# Review of a nanobody design against Aspergillus mitochondrial division protein 1

The starting design is a 118-residue nanobody that sits on Aspergillus mitochondrial division protein 1 through CDR2, CDR3 and part of its framework. All structures and binding outcomes here are computed by a model, not measured. Numbering is sequential along each chain.

Target, possibly one domain of the protein: MQTLEGHSGSVSSVAFSGNGQLLASSPDDSTIKLWDAATGALKHTLEGHSDLVYSGAVYSVAFLGDGQLLASGSGDKTVKLWDIATGTLKYTLEGHSGTVFSVTFSGDGQLLASGSDDNTIKLWNTITGALKHNISTDRVATNIEFSEHLPLLTTNIGSFDIRNYYESFSTSSEKVAEVSLSADRWVTIQGQRELWLPPNYCPSSSTVKNSTIAFGSTSGRVAIIAFSVM

Starting design: QVQLVESGGGLVRPGGSLRLSCAASGSIFSFYIMGWYRQAPGKQRELVARIYDNGGTEYADSVKGRFTISRDNAKNAVYLQMNSLKPEDTAVYYCNALQRGIRVEMYWGQGTQVTVSS

The binder's Leu98, Val104 and Met106 cover a patch around target Tyr59 and Phe101. Its Arg50 and Arg100 form salt bridges with target Asp117 and Asp28, respectively, while its Tyr52 and Asn54 lie against target Tyr54. Each mutant is built on and compared with the incumbent, the best design so far.

1. Y52F+L98I. Binder Tyr52 rests on target Tyr54, hydrogen-bonding to its backbone and to Tyr59; binder Leu98 touches target Tyr59 and Phe101. The mutant ranks higher and becomes the incumbent. Phe52 keeps the Tyr54 contact without the hydrogen bonds, Ile98 keeps Phe101, and binder Ile33 reaches Tyr59. The hydroxyl seems dispensable, though neither substitution can take sole credit.

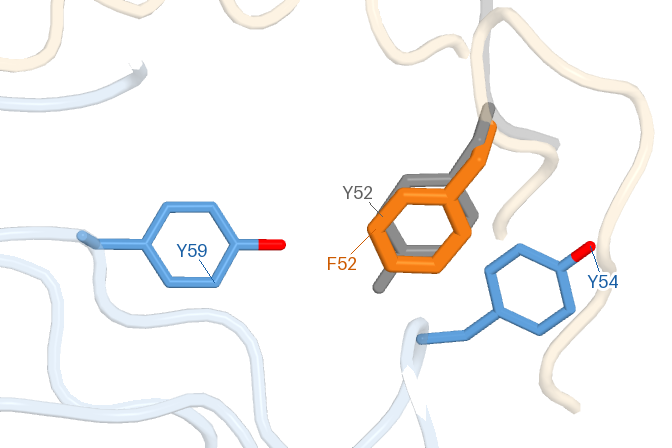
Y52F beside target Tyr54 and Tyr59, with the old side chain gray, the new one orange and target residues blue. Here and below, any dashes link polar atoms that lie close in one sampled model; the discussion ignores those that don't recur across predictions.

2. R50T+R103H+V104Y. Binder Arg50 bonds with target Thr99 and Asp117, Arg103 touches target Asn143, and Val104 meets target Tyr59 and Phe101. Predicted binding is far weaker. The mutant cannot be placed reliably, so a lost salt bridge and crowding by the tyrosine are only possible explanations.

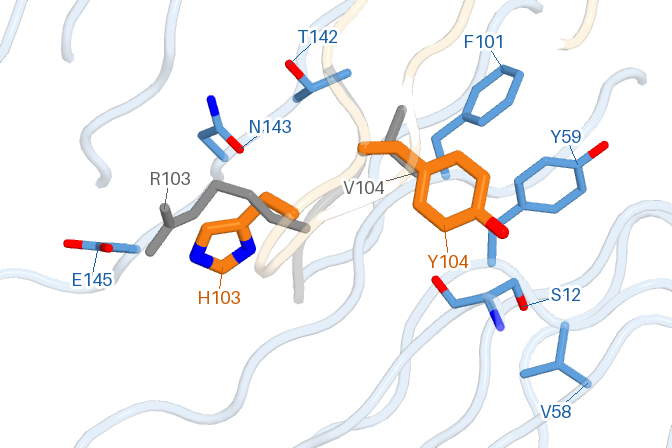
V104Y and R103H laid onto the earlier pose, near target Tyr59, Phe101 and Asn143.

3. R100L. In CDR3, Arg100 lies along target Ser12 and Tyr59 and pairs with Asp28. This mutant ranks lower. Leucine preserves the packing but cannot form the salt bridge, and binder Val104 leaves target Tyr59. The charge probably supplies something that nonpolar contact alone cannot.

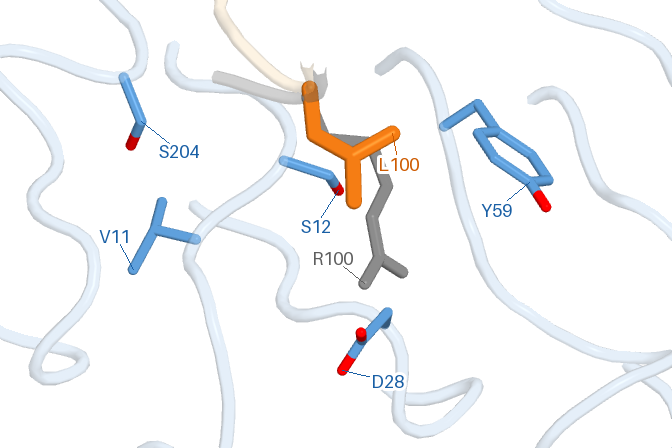
R100L near target Ser12, Asp28 and Tyr59, with the old binder laid onto the new pose.

4. I33Y+R50Y. Ile33 in CDR1 touches target Tyr59, and Arg50 in CDR2 engages target Thr99 and Asp117. The result is expected to be a much weaker binder. No dependable pose emerges; tyrosine cannot replace arginine's charge, and the added rings may be too bulky here.

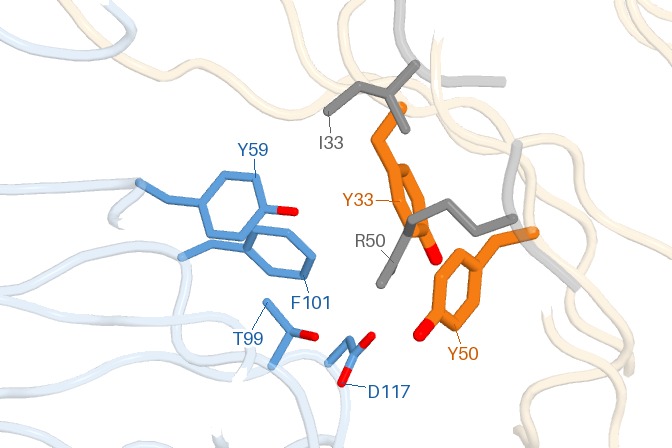
R50Y and I33Y with target Tyr59, Thr99, Phe101 and Asp117.

5. I33N+R100S+G101Q. Binder Ile33 and Arg100 both touch target Tyr59. Arg100 also engages target Ser12 and Asp28, and binder Gly101 bonds backbone to backbone with that serine. The mutant is far inferior by the score. Its placement is uncertain, but losing Arg100 plausibly contributes, given the R100L result.

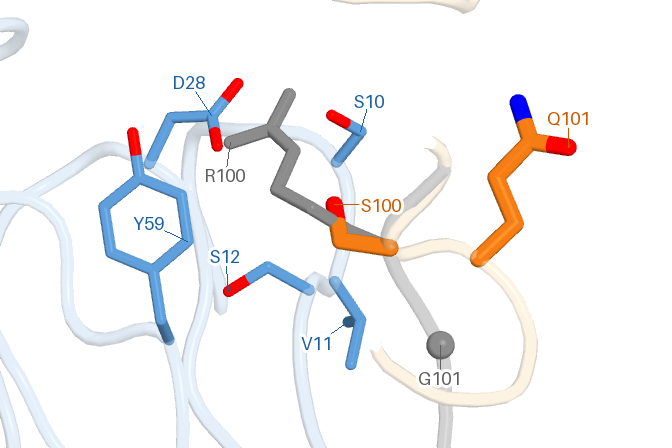
R100S and G101Q laid onto the earlier pose, near target Ser12, Asp28 and Tyr59.

6. F52Y+N54D. Binder Phe52 and Asn54 lean on target Tyr54, the asparagine also hydrogen-bonding to it. The ranking is essentially unchanged, and the incumbent stays. Tyr52 recovers its original hydrogen bonds, while binder Ile33 loses target Tyr59. Asp54 keeps the asparagine's contacts but brings negative charge near target Asp28, so gains and losses may cancel.

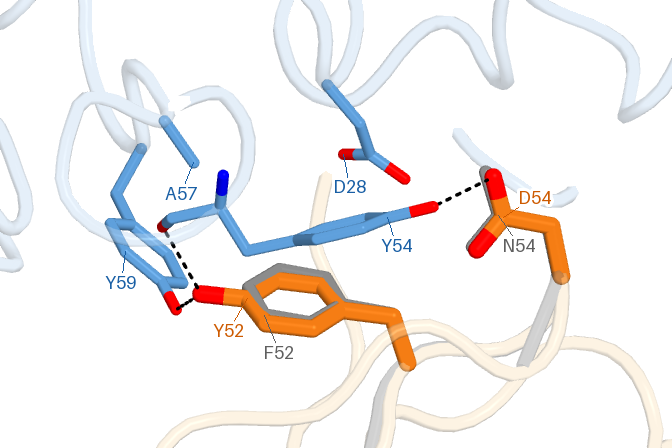
F52Y and N54D near target Asp28, Tyr54 and Tyr59, with the old binder laid onto the new pose.

7. V104L. Val104 in CDR3 sits against target Tyr59 and Phe101. Predicted binding is stronger, and the substitution is carried forward. Leu104 contacts target Phe101 and Thr142, and its backbone hydrogen-bonds to Thr142 and Asn143. CDR2 gains contacts with target Asp28, Ser55 and Tyr59, while binder Ile33 and Gln44 lose theirs. The longer side chain likely fills this patch better and slightly reseats the binder.

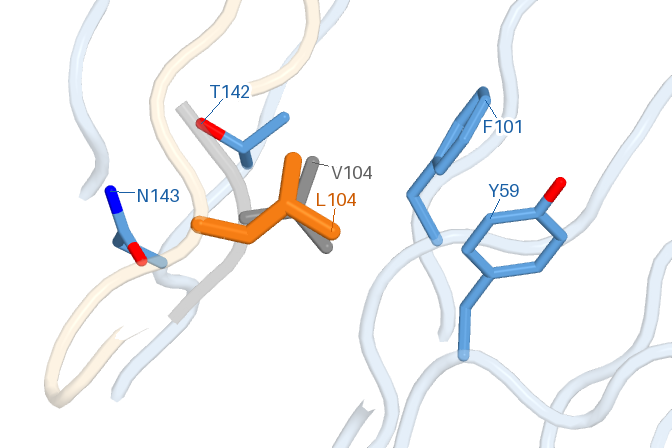
V104L among target Tyr59, Phe101, Thr142 and Asn143, with the old binder laid onto the new pose.

8. F52L+G101M+R103F. Binder Phe52 now touches target Asp28, Tyr54 and Ala57; Gly101 shares a backbone hydrogen bond with target Ser204; and Arg103 meets target Asn143. The combination ranks lower. Leu52 retains only Asp28, Met101 bonds to the backbone of target Ser205, and Phe103 keeps Asn143. Reduced packing at position 52 is a plausible cause, though it is not isolated.

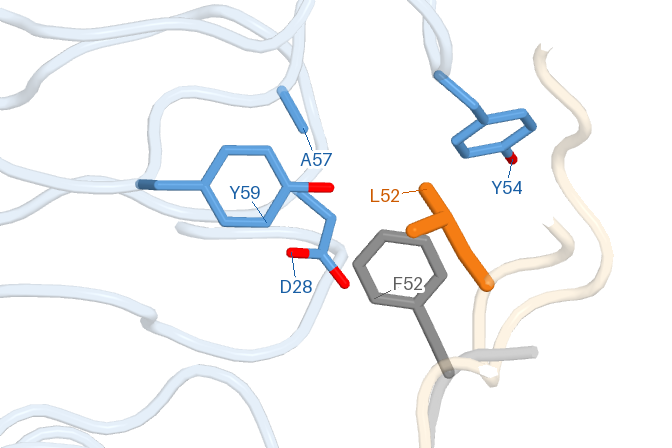
F52L with target Asp28, Tyr54, Ala57 and Tyr59.

9. F52V+D53W. Binder Phe52 contacts target Asp28, Tyr54 and Ala57, while its neighbor Asp53 hydrogen-bonds to target Ser10, close to the like charge of Asp28. A weaker binder is expected. The pose shifts: Val52 makes no lasting contact, Trp53 rests on Ser10, and binder Tyr32 reaches target Asp28 and Tyr59. Any relief of repulsion seems outweighed by losing the phenyl ring or accommodating tryptophan.

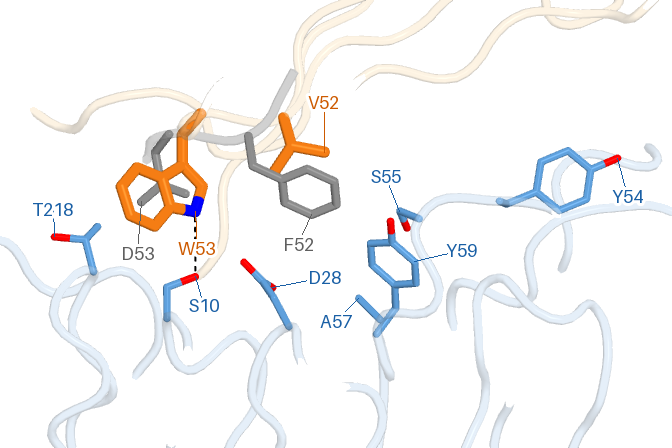
D53W and F52V with target Ser10, Asp28, Tyr54 and Ala57.

10. S30R+E58S+G101I. Binder Ser30 has no stable partner, Glu58 touches target Tyr54 and Ser55, and Gly101 bonds to the backbone of target Ser204. Superior by the score, this mutant becomes the incumbent. Arg30 stays unengaged, Ser58 keeps the glutamate's contacts, and Ile101 trades the backbone bond for packing against target Cys202. Binder Arg50 regains target Thr99, while Leu104 loses its bond to target Thr142. Added nonpolar contact may help, as may a more positive binder facing an acidic site.

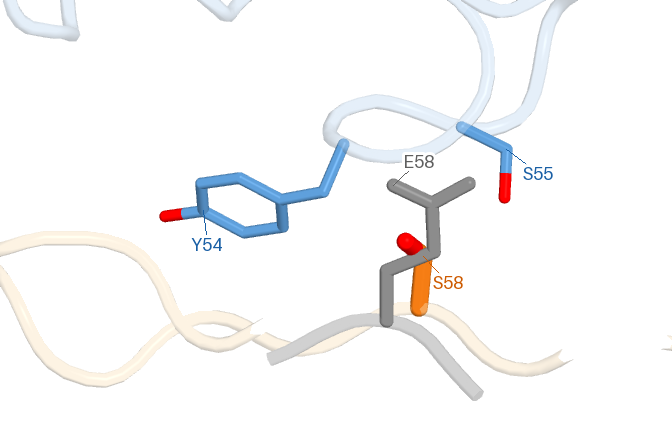
E58S beside target Tyr54 and Ser55.

11. Y32N. Tyr32 in CDR1 makes no persistent contact with the target. Predicted binding is about the same, so the incumbent stands. Asn32 only grazes target Ser10, Pro203, Ser204 and Thr218. New packing elsewhere in CDR1 may offset losses that include the salt bridge from binder Arg100 to target Asp28.

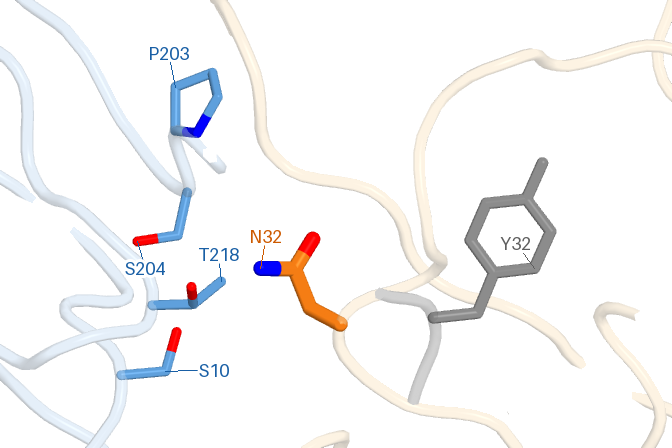
Y32N with target Ser10, Pro203, Ser204 and Thr218.

12. F52Y. The ring of binder Phe52 lies against target Asp28, Tyr54 and Ala57. The mutant ranks lower. Tyr52 hydrogen-bonds to target Tyr59 and the Tyr54 backbone but leaves Ala57, and binder Asn54 loses its packing against Tyr54. Burying a hydroxyl means stripping away water, and here the new bonds may not repay that cost and the lost packing. The neutral result in mutant 6 suggests that the balance depends on surrounding residues.

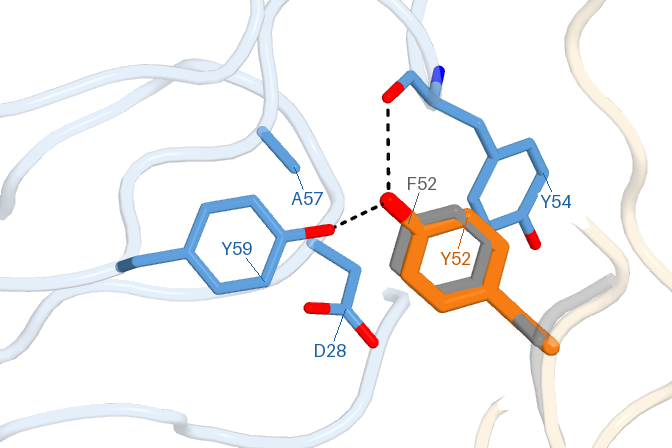
F52Y with target Asp28, Tyr54, Ala57 and Tyr59.

13. T57L+R100W. Binder Thr57 only brushes target Tyr54, whereas Arg100 engages target Ser12, Asp28, Ser204 and the Ser205 backbone. Predicted binding is much weaker. Leu57 remains marginal, and Trp100 lies on target Ser12 and Tyr59 without arginine's polar bonds. Binder Arg50 also loses its salt bridge to target Asp117, so the tryptophan may disturb charge pairing across the site.

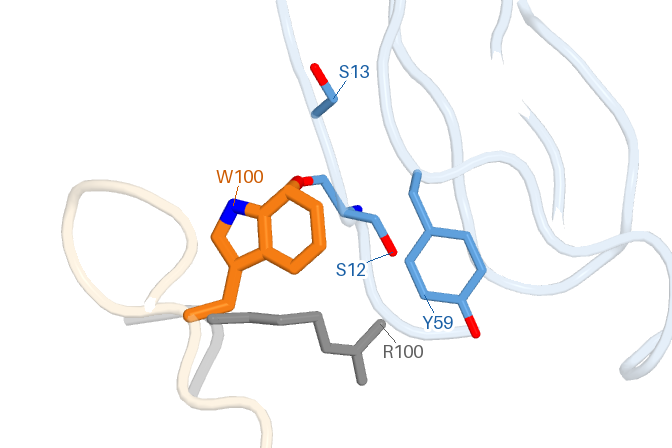
R100W near target Ser12 and Tyr59, with the old binder laid onto the new pose.

14. I101L. Binder Ile101 touches target Cys202. The mutant ranks about level with the incumbent and is not adopted. Leu101 contacts target Leu181 and Pro203 instead, suggesting that this nonpolar area accepts either branched shape.

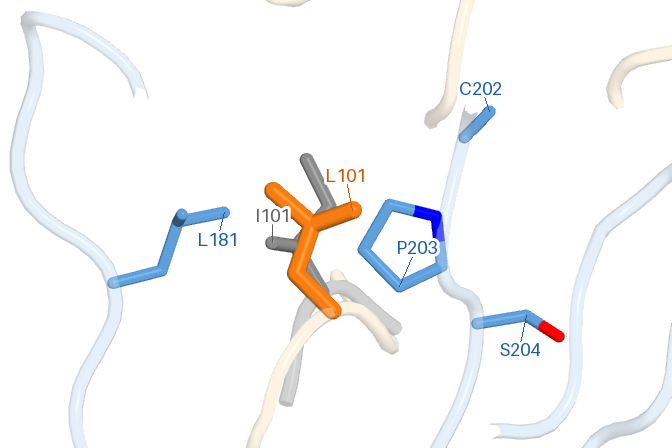
I101L with target Leu181, Cys202 and Pro203.

15. R50F. Binder Arg50 hydrogen-bonds to target Thr99 and pairs with Asp117. This substitution alone is expected to give a far weaker binder. The model finds no convincing placement, as with the mutants carrying threonine or tyrosine here. All lack the positive charge, which points to the Asp117 pairing as an anchor.

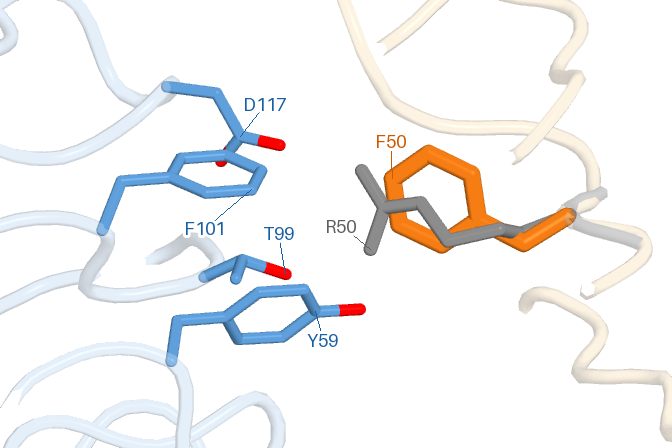
R50F laid onto the earlier pose, near target Thr99, Phe101 and Asp117.

16. L104S. Binder Leu104 fits against target Phe101 and Thr142, with a backbone hydrogen bond to Asn143. The mutant ranks far lower. Ser104 scarcely reaches Thr142 and Asn143, and new contacts from binder Arg50 and Ile101 do not compensate. A small polar side chain probably leaves the hydrophobic patch underfilled.

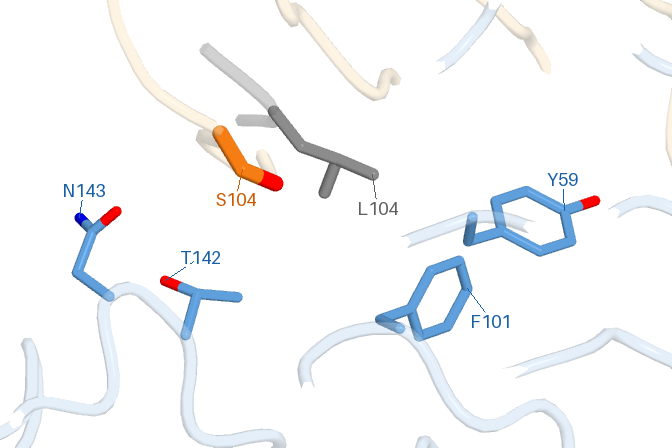
L104S with target Tyr59, Phe101, Thr142 and Asn143.

17. N54W+I102M. Binder Asn54 touches and hydrogen-bonds to target Tyr54, while Ile102 lies along the target strand from Val179 to Leu181. The pair is inferior by the score. Trp54 spreads over target Ser10, Asp28 and Tyr54, bonding to Asp28 instead, and Met102 moves to target Leu181 and Ser182. Binder Ser58 loses Tyr54. A poorer fit along the strand is possible, but the contacts do not clearly explain the result.

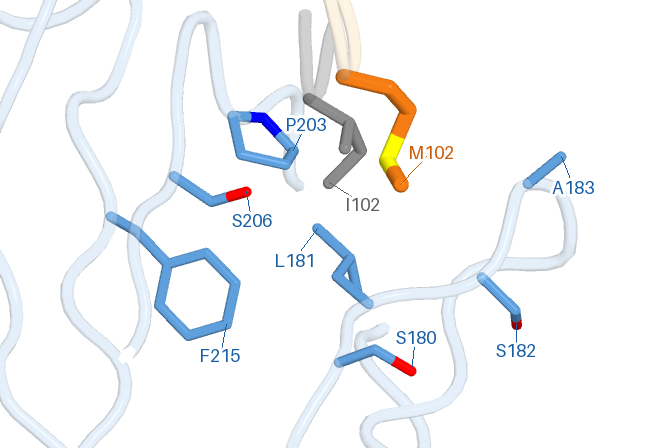
I102M with target Ser180, Leu181 and Ser182.

The best design overall is mutant 10, which carries S30R+Y52F+E58S+L98I+G101I+V104L. It ranks far higher than the start, and its predicted interface is moderately confident.

Final design: QVQLVESGGGLVRPGGSLRLSCAASGSIFRFYIMGWYRQAPGKQRELVARIFDNGGTSYADSVKGRFTISRDNAKNAVYLQMNSLKPEDTAVYYCNAIQRIIRLEMYWGQGTQVTVSS

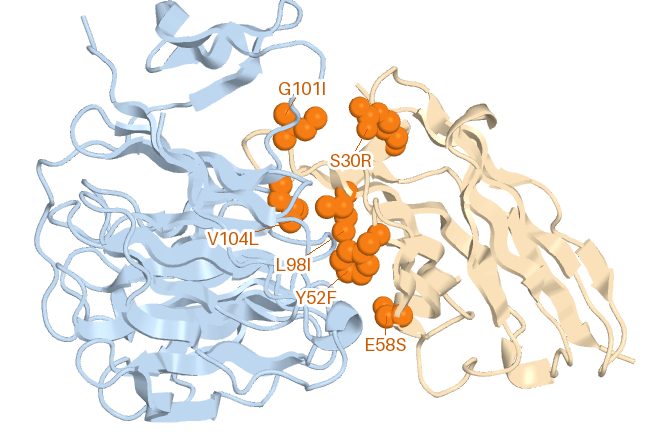
The final complex, with the target pale blue, the binder pale orange and side chains that differ from the start as orange spheres.

The predictions favor a binder that combines charge pairing with a well-filled hydrophobic patch. Arginine is preferred at binder positions 50 and 100, facing target Asp117 and Asp28; every mutant replacing either ranks lower. Position 104 favors leucine over valine, and strongly over serine, against target Phe101 and Thr142. Binder Ile98 and Met106 complete the cover of Phe101, though neither is tested alone.

Around that core, the predictions favor phenylalanine at binder position 52, against target Asp28, Tyr54 and Ala57. Isoleucine and leucine serve about equally at binder position 101, and Asn54 and Ile102 are reasonable to keep. The changes to avoid are removing either arginine's charge, shrinking positions 52 or 104, and giving up close packing for extra hydrogen bonds. Tryptophan at positions 53, 54 or 100 also appears only in lower-ranking mutants, although always alongside another substitution.